# Reading a Nanobody Interface on a HigA2-like Protein

A histidine, the only one in the binding site, sits on a short strand near the start of the target, a HigA2-like helix-turn-helix protein from Pseudomonadota. The binder is a nanobody. All structures and binding outcomes here come from computation, not experiment.

Target: MSVEHITPAGGNIFADLGFAPEEAANLLVRAQLMRELSSILKTRFSTQEEAATALDVSQARISDLYRGKIGRFTVDMLINLLSRVGRSVEVHIKAAA

Starting nanobody: QVQLAESGGGLVQAGGSLRLSCAASGRIDDFDVLGWFRQAPGKERDFVAGIIGYPGGTYYADSVKGRFTITRDNYKNTLYLQMDSLKPEDTAVYYCKGVSIFIEAGSYESVWGQGTLVTVSS

Backbone model:
């Protein structure tokens, strides 16, 4: 058995992968921001080059975003990129369920 | 289908060192998370060490911090685990794992190697 396909039911996939709770929570937020930014860019631009020009970043950066290369992004960077496309980030803190 | 193959296991005396290798049949850079796990007889498979991204942050189980080092070589498509100051408690079958994360789907796909046995004698 060499391949597993996992779709966690609403859970934190990073927790499923064995990350400590603190790291899993950070990665989940990062993944959410990447998902939102990717959705916006794919809706607004036909090509990665157009998206890269609009955000003033390299096309490789856009490719990494669309490919979900979470280790190449930080929360800080993603907040800045979202601002460049007219989106602000509001933070709501709730108790871990 | 990318496959992973571990090697480098064997018998070593306590205090000794071993280096495990995990060769990928495709591009190792296509995985978002790479890791080593181990399973001692009669126990569940436990996390040992992991890398997320490239060059990547590294993560270690408390039981191996300071003794084990995980590294990757994208040119050779190989993940490594350098194990120093080995203890009898480290005796286990060691598995490498590659994970592809599908952020938009909220899912992931993982691939396991077949394992390599490490025995640490007193």
């Amino acid at each position: 058995m060499s391949v597993e396909h996992i779709t966690p039911a609403g859970g934190n996939i990073f927790a499923d992968l064995g990350f400590a709770p603190e790291e899993a929570a950070n990665l989940l937020v990062r993944a959410q921001l990447m998902r939102e930014l990717s959705s916006i860019l794919k809706t607004r631009f036909s090509t990665q080059e157009e998206a890269a020009t609009a955000l003033d970043v390299s096309q490789a950066r856009i490719s990494d975003l669309y490919r979900g290369k979470i280790g190449r992004f930080t929360v800080d960077m993603l907040i800045n990129l979202l601002s460049r496309v007219g989106r602000s980030v509001e933070v709501h803190i709730k108790a871990a369920a | 289908q990318v496959q992973l193959a571990e090697s480098g296991g064997g018998l070593v005396q306590a205090g000794g060192s071993l280096r495990l290798s995990c060769a990928a049949s495709g591009r190792i850079d296509d995985f978002d998370v790479l890791g080593w796990f181990r399973q001692a007889p009669g126990k569940e498979r436990d996390f040992v060490a992991g890398i997320i991204g490239y060059p990547g942050g590294t993560y270690y189980a408390d039981s191996v911090k300071g003794r084990f080092t995980i590294t990757r070589d994208n040119y050779k498509n190989t993940l490594y685990l350098q194990m120093d100051s080995l203890k009898p408690e480290d005796t286990a079958v060691y598995y490498c794992k590659g994970v592809s994360i599908f952020i938009e789907a909220g899912s992931y796909e993982s691939v396991w190697g077949q394992g390599t046995l490490v025995t640490v004698s007193s």

Numbering runs sequentially along each chain rather than by an antibody scheme. Mutations are always in the binder, whose variable loops are CDR1, CDR2 and CDR3. Each variant is built on and compared with the reference, the best design so far. The first reference is the starting nanobody, which has no reliably predicted binding position.

## D30E, Y54S, Y59M

Problem: Is the D30E/Y54S/Y59M variant predicted to hold the target more tightly?

Solution: Seemingly not; its grip stays similar, so the reference stands. Glu30 in CDR1 makes a backbone hydrogen bond to target Lys69. In CDR2, Ser54 grazes target Gly71 and Arg72, while Met59 rests on Phe19 and Glu23. These contacts bring no clear benefit.

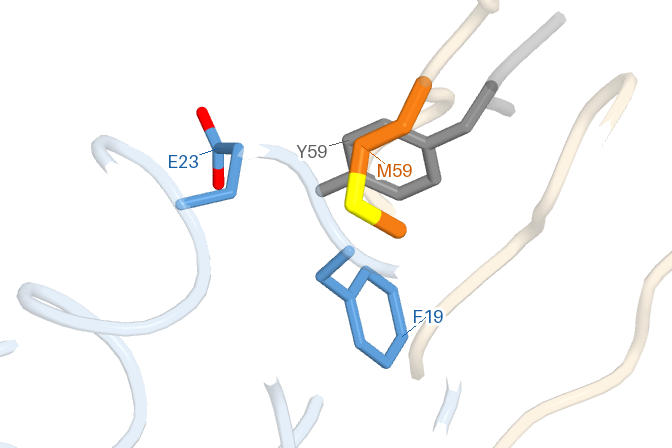
Y59M beside Phe19 and Glu23, with the old side chain gray, the new one orange and target residues blue. The close-ups each come from a single predicted structure, whose polar contacts are dashed; the text follows the consensus of the predictions, so the two can differ.

## Y108L

Problem: Hypothetically, would Y108L make predicted binding worse or better?

Solution: Worse, so it is dropped. Leucine removes an aromatic ring and hydroxyl from CDR3, but neither design docks convincingly, so contacts cannot explain the decline.

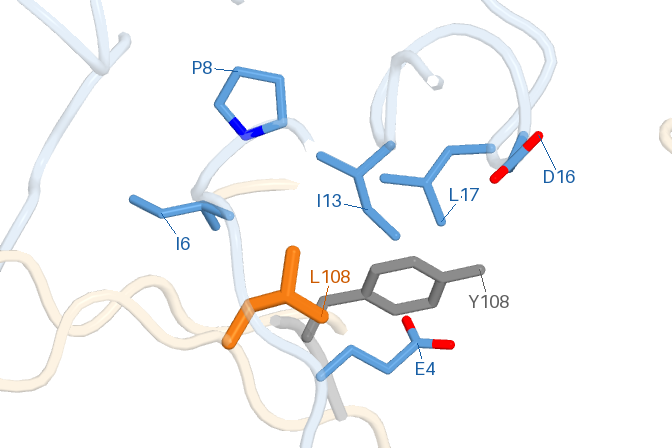
Y108L with target Ile6, Ile13, Asp16 and Leu17.

## G106I

Problem: Does the G106I variant match the reference in predicted binding?

Solution: Yes, and it does far better, becoming the reference. The binder now has a defined position, with Ile106 in CDR3 against target Ile13, Ala31, Gln32 and Arg35. Glycine has no side chain to offer these helices; isoleucine probably anchors the loop by burying nonpolar surface.

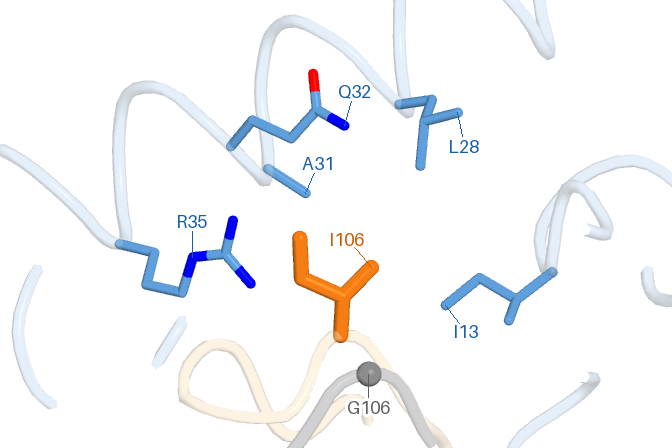
G106I with target Ile13, Ala31, Gln32 and Arg35.

## I101F, S107W, S110G

Problem: Is the I101F/S107W/S110G variant expected to hold on more tightly?

Solution: Seemingly not; its grip loosens sharply, and it is discarded. In the reference's CDR3, Ile101 contacts target Phe14, Ser107 contacts Thr7, and Ser110 bonds to Glu4 through backbone and side chain. The variant has no reliable placement. Bulky rings may crowd the interface, or glycine may slacken the loop.

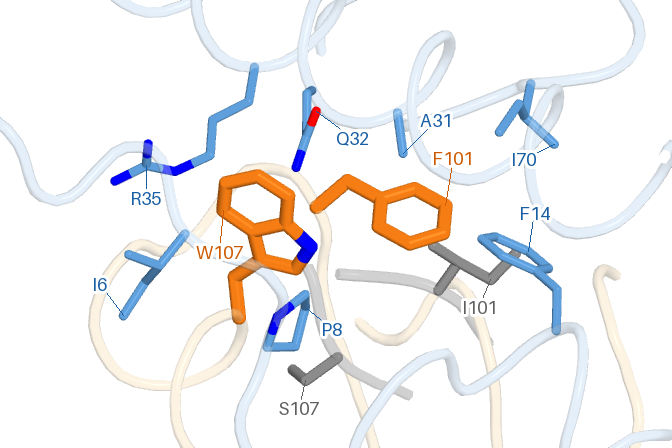
S107W and I101F with target Ile6, Pro8, Phe14 and Ile70.

## D30E, D32S, F102I

Problem: Would D30E, D32S and F102I worsen or improve modelled binding?

Solution: They improve it, giving a new reference. Ser32 trades aspartate's salt bridge with target Lys69 for a hydrogen bond to the Gly68 backbone. Binder Glu30 and Phe31 gain backbone hydrogen bonds to Lys69, while Ile102 only brushes target His5. CDR1 may fit this target loop better, though no single mutation can take the credit.

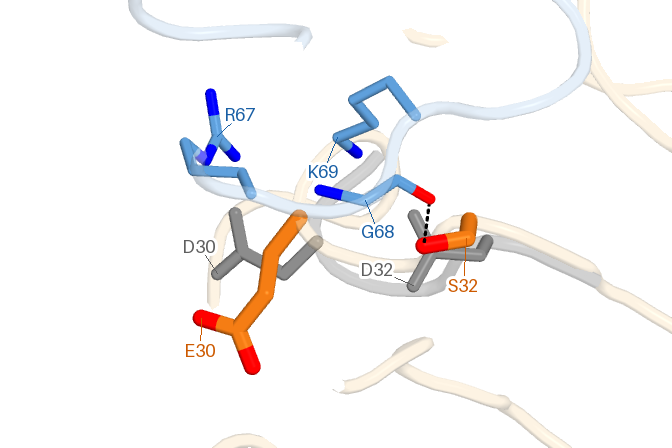
D32S and D30E with target Arg67, Gly68 and Lys69.

## Y54Q, I101L, S110A

Problem: Is the Y54Q/I101L/S110A variant predicted to hold on as well as before?

Solution: No, less well, so the reference stays. Gln54 loses tyrosine's faint touch on target Arg72, and Leu101 moves from target Gly68 to Phe14 and Ile70. Ala110 keeps the backbone bond with Glu4, but binder Trp112 loses its own with target Ser2. Leucine's different branching may unsettle CDR3.

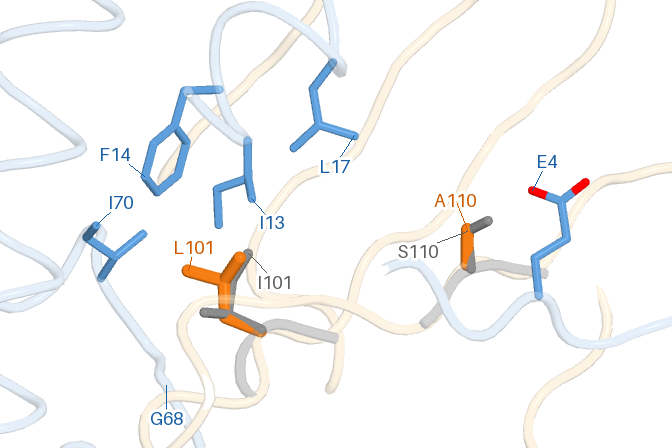
I101L and S110A with target Glu4, Phe14, Gly68 and Ile70.

## E30P, Y59F, S107A

Problem: Does the E30P/Y59F/S107A variant have a tighter predicted grip?

Solution: Seemingly not; it loosens, and the mutations are dropped. Pro30 loses the backbone bond to target Lys69. Phe59 still lies on target Gly18 and Phe19 but lacks tyrosine's hydroxyl for bonding to the Leu17 backbone. Ala107, like serine, makes only light contact, so the lost hydrogen bonds are the likelier cause.

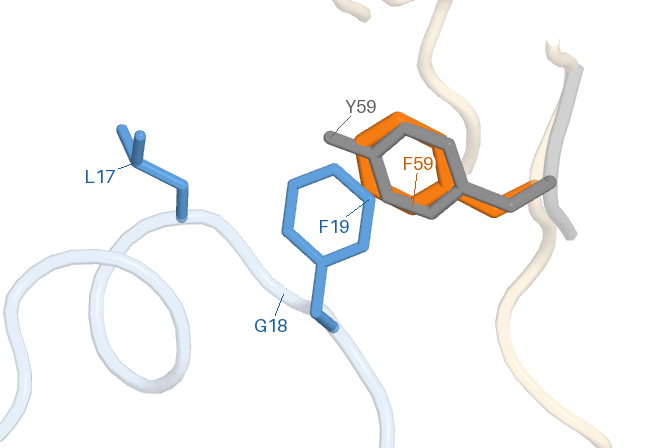
Y59F with target Leu17, Gly18 and Phe19.

## G53E, E104M, S110T

Problem: Hypothetically, would G53E, E104M and S110T make predicted binding worse or better?

Solution: Worse, so none is kept. Glu53 gains a salt bridge with target Arg72, but Met104 gives up the one with Lys42 and settles on Arg35, Ser38 and Ser39. Thr110 retains the backbone bond to target Glu4, while binder Glu30 and Tyr59 lose their hydrogen bonds. The new charge pair apparently cannot offset these losses.

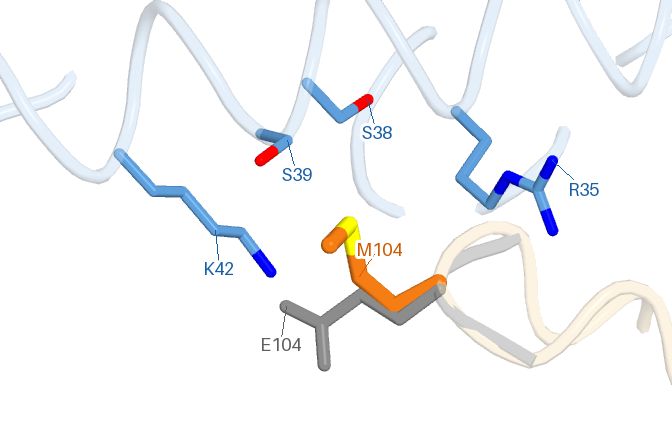
E104M with target Arg35, Ser38, Ser39 and Lys42.

## F31G, Y108N, S110V

Problem: Is the F31G/Y108N/S110V variant expected to hold on as well as before?

Solution: No, far less well; it is set aside, with no dependable docked position. In the reference, Phe31 bonds to target Lys69, and Tyr108 and Ser110 pair backbone to backbone with the target strand at Ile6 and Glu4. Tyr108 also covers target Ile6, Ile13, Asp16 and Leu17, a mostly greasy patch that small, polar asparagine probably suits poorly.

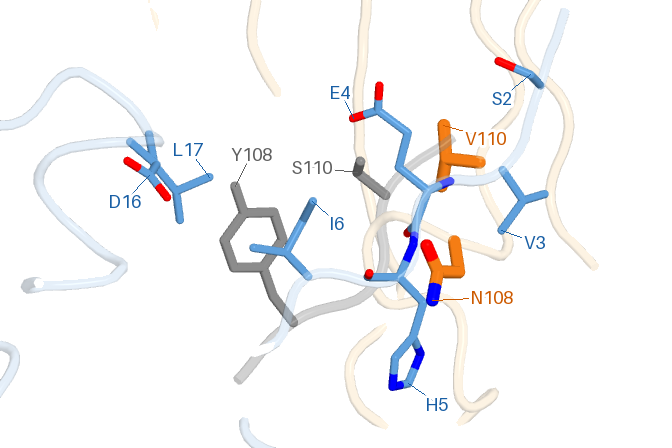
Y108N and S110V laid onto the reference's position, with target Glu4, Ile6 and Leu17.

## E109D

Problem: Is the E109D variant predicted to hold on more tightly?

Solution: Seemingly not; its grip stays similar, and the reference remains. Glu109 lies against target His5 and hydrogen-bonds to it, whereas the shorter aspartate merely skims Glu4. The histidine contact therefore looks dispensable.

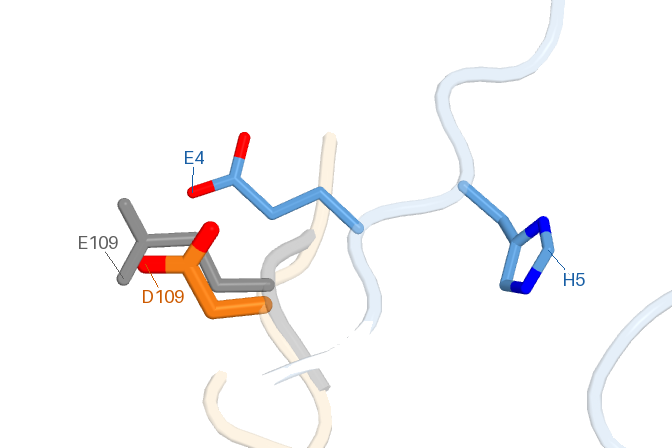
E109D with target Glu4 and His5.

## D29Q, I106S, Y108K

Problem: Would D29Q, I106S and Y108K worsen or improve modelled binding?

Solution: They worsen it greatly and are rejected. Asp29 makes a backbone bond to target Lys69 in the reference, but this variant has no credible placement. Polar serine replaces the isoleucine on the Ala31 helix, and charged lysine replaces the ring over target Ile13 and Leu17. Lost nonpolar packing is a plausible cause.

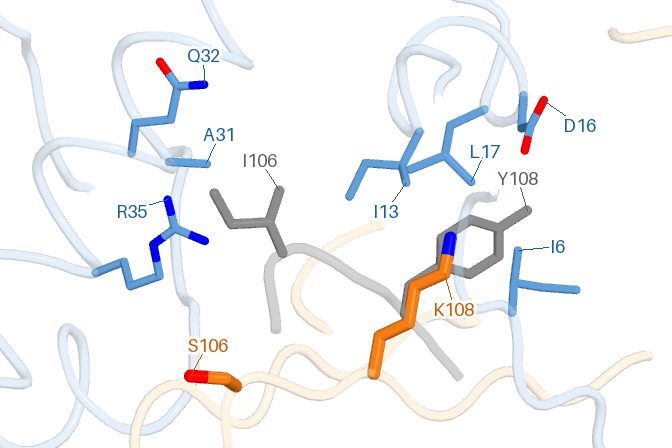
Y108K and I106S laid onto the reference's position, with target Ile13, Leu17, Ala31 and Arg35.

## Y54Q

Problem: Does the Y54Q variant keep its predicted hold on the target?

Solution: Yes, about as well, leaving the reference unchanged. Both side chains just graze target Arg72, so the ring seems to add little. This points to I101L or S110A in the earlier Y54Q/I101L/S110A decline.

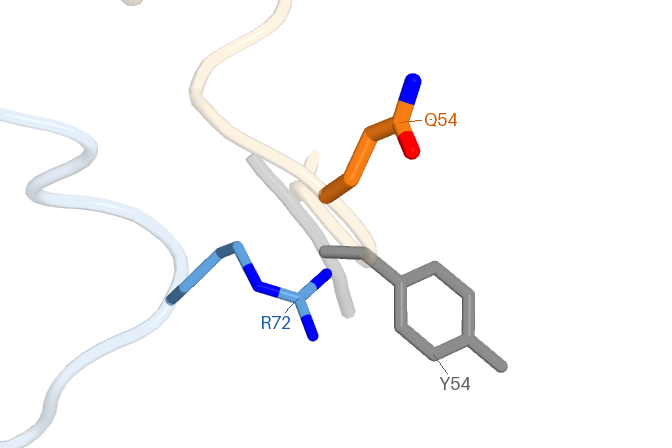
Y54Q with target Arg72.

## G53N, I106V, S110F

Problem: Is the G53N/I106V/S110F variant expected to hold on more tightly?

Solution: Seemingly not; its grip loosens drastically, and it is dropped. No trustworthy docking remains. Valine shortens the side chain facing target Ala31, Gln32 and Arg35, phenylalanine adds bulk at the strand pairing with Glu4, and asparagine replaces a glycine near target Gly71. Any could be responsible.

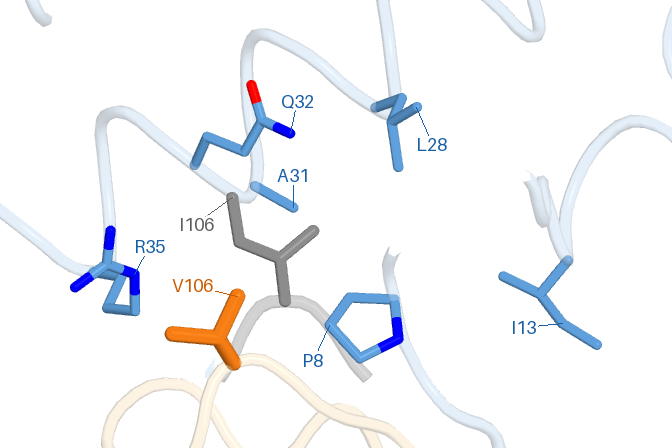
I106V with target Ala31, Gln32 and Arg35.

## V33I, Y54Q, S110A

Problem: Hypothetically, would V33I, Y54Q and S110A make predicted binding worse or better?

Solution: Better, and this becomes the reference. Val33 in CDR1 only brushes target Leu17, whereas the longer isoleucine reaches the rings of Phe14 and Phe19. Gln54 still skims target Arg72, and Ala110 preserves the backbone bond with Glu4. The added nonpolar contact is the likeliest explanation, although V33I is not tested alone.

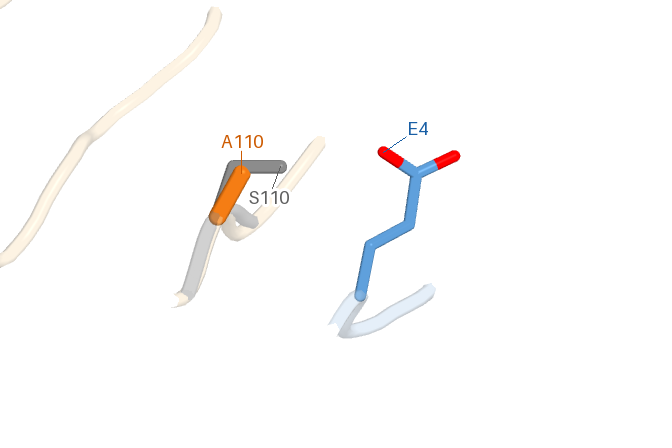
S110A with target Glu4.

## I28T, P55N, E109D

Problem: Is the I28T/P55N/E109D variant predicted to hold on as well as before?

Solution: Yes, about equally, so the reference stays. Binder positions 28 and 55 make no lasting contact before or after, which may explain their tolerance of polar residues. Asp109 this time keeps the hydrogen bond to target His5.

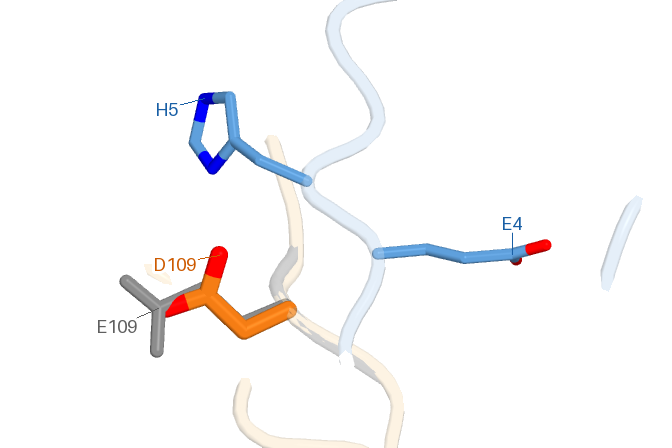
E109D with target Glu4 and His5.

## F31L, G53L, E109D

Problem: Does the F31L/G53L/E109D variant have a tighter predicted grip?

Solution: Seemingly not; it stays similar and is not adopted. Leu31 keeps the backbone bond to target Lys69, Leu53 finds no steady partner, and Asp109 contacts target Val3 and His5. Binder Asp29 gains a salt bridge with target Arg67 while Glu30 loses its bond to Lys69, so gains and losses may cancel.

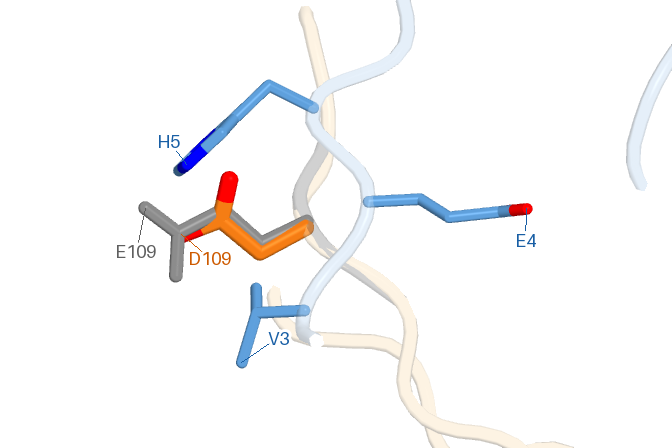
E109D with target Val3, Glu4 and His5.

## S32Y, I101G, I103D

Problem: Would S32Y, I101G and I103D worsen or improve modelled binding?

Solution: They worsen it severely and are discarded. Tyr32 still bonds to target Gly68, but Gly101 abandons Phe14 and Gly68, and Asp103 leaves Ala31 and Met34 for a salt bridge with Arg35. The binder shifts, and its Glu30 and Phe31 lose their bonds to Lys69. A charge pair seems a poor substitute for the isoleucines' packing.

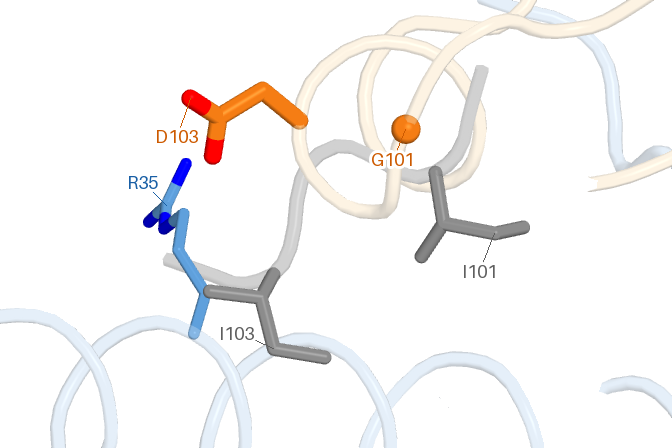
I103D and I101G by target Arg35, with the reference laid onto the variant's position.

## Y59R, I106W, E109L

Problem: Is the Y59R/I106W/E109L variant expected to hold on as well as before?

Solution: No, far less well, so the reference stands. Arg59 trades target Leu17, Gly18 and Phe19 for a salt bridge with Glu23. Leu109 touches target His5 without a hydrogen bond. Trp106 spreads onto target Gly11, Ile13 and Leu28, yet wider contact need not mean better fit; its bulk or the loss of Tyr59 may be the cost.

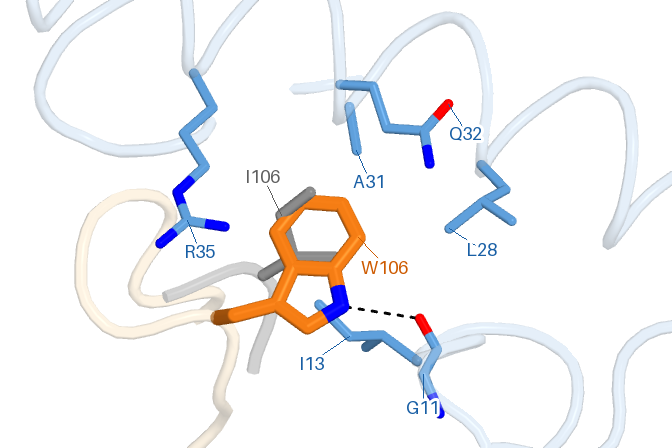
I106W with target Gly11, Ile13, Leu28, Ala31, Gln32 and Arg35.

## E30Y, F31L, Y59F

Problem: Is the E30Y/F31L/Y59F variant predicted to hold on more tightly?

Solution: Seemingly not; its grip loosens greatly, and it is dropped. Tyr30 leans on target Arg67, and neither it nor Leu31 bonds to Lys69. Phe59 retains target Phe19 but loses Gly18 and the bond to Leu17. Since F31L is tolerated in another combination, suspicion falls on E30Y and Y59F.

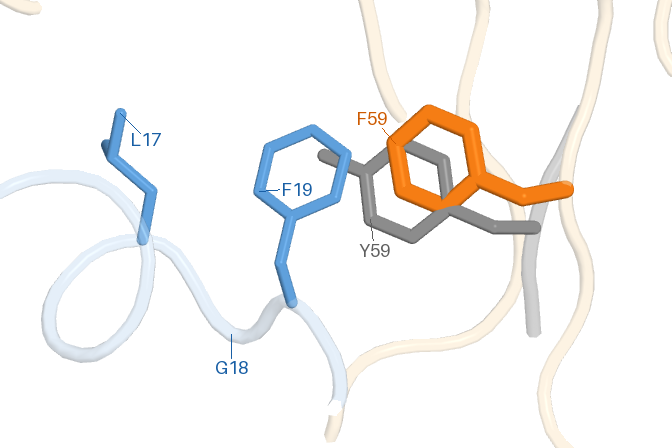
Y59F with target Leu17, Gly18 and Phe19.

## What the target wants

The best design overall carries D30E, D32S, V33I, Y54Q, F102I, G106I and S110A. It has a confidently modelled interface and is predicted to bind far better than the start.

Final nanobody: QVQLAESGGGLVQAGGSLRLSCAASGRIDEFSILGWFRQAPGKERDFVAGIIGQPGGTYYADSVKGRFTITRDNYKNTLYLQMDSLKPEDTAVYYCKGVSIIIEAISYEAVWGQGTLVTVSS

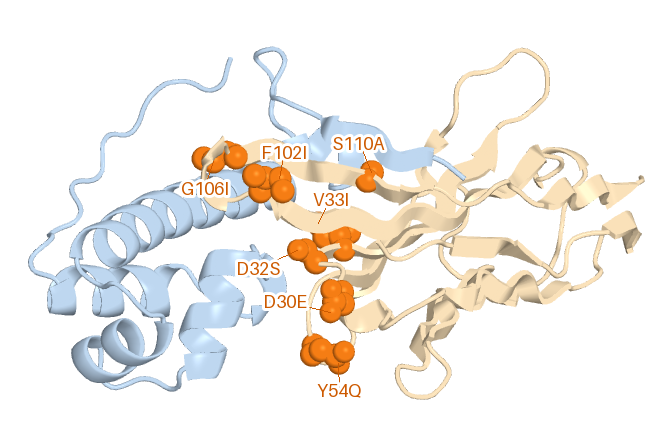
The final complex, with the target pale blue, the binder pale orange and side chains that differ from the start as orange spheres.

The predictions favor nonpolar packing, most clearly isoleucine at binder position 106 against target Ala31, Gln32 and Arg35. They also favor isoleucines at 33, 101 and 103, facing target Phe14, Phe19, Ala31 and Met34, and tyrosine at 108 over Ile13 and Leu17.

Around this core, they favor backbone pairing from binder positions 108 and 110 to the target strand, with alanine or serine at 110. Glu30 and Ser32 suit the target's Gly68–Lys69 loop, Tyr59 supplies a hydroxyl for the Leu17 backbone, and Glu104 complements Lys42. Binder positions 28, 54, 55 and 109 tolerate some change.

The predictions discourage resizing Ile106, replacing either interface tyrosine, adding bulk at 110, or trading nonpolar packing for new salt bridges. Most of these cautions rest on combined mutations, so the blame for any one remains an inference.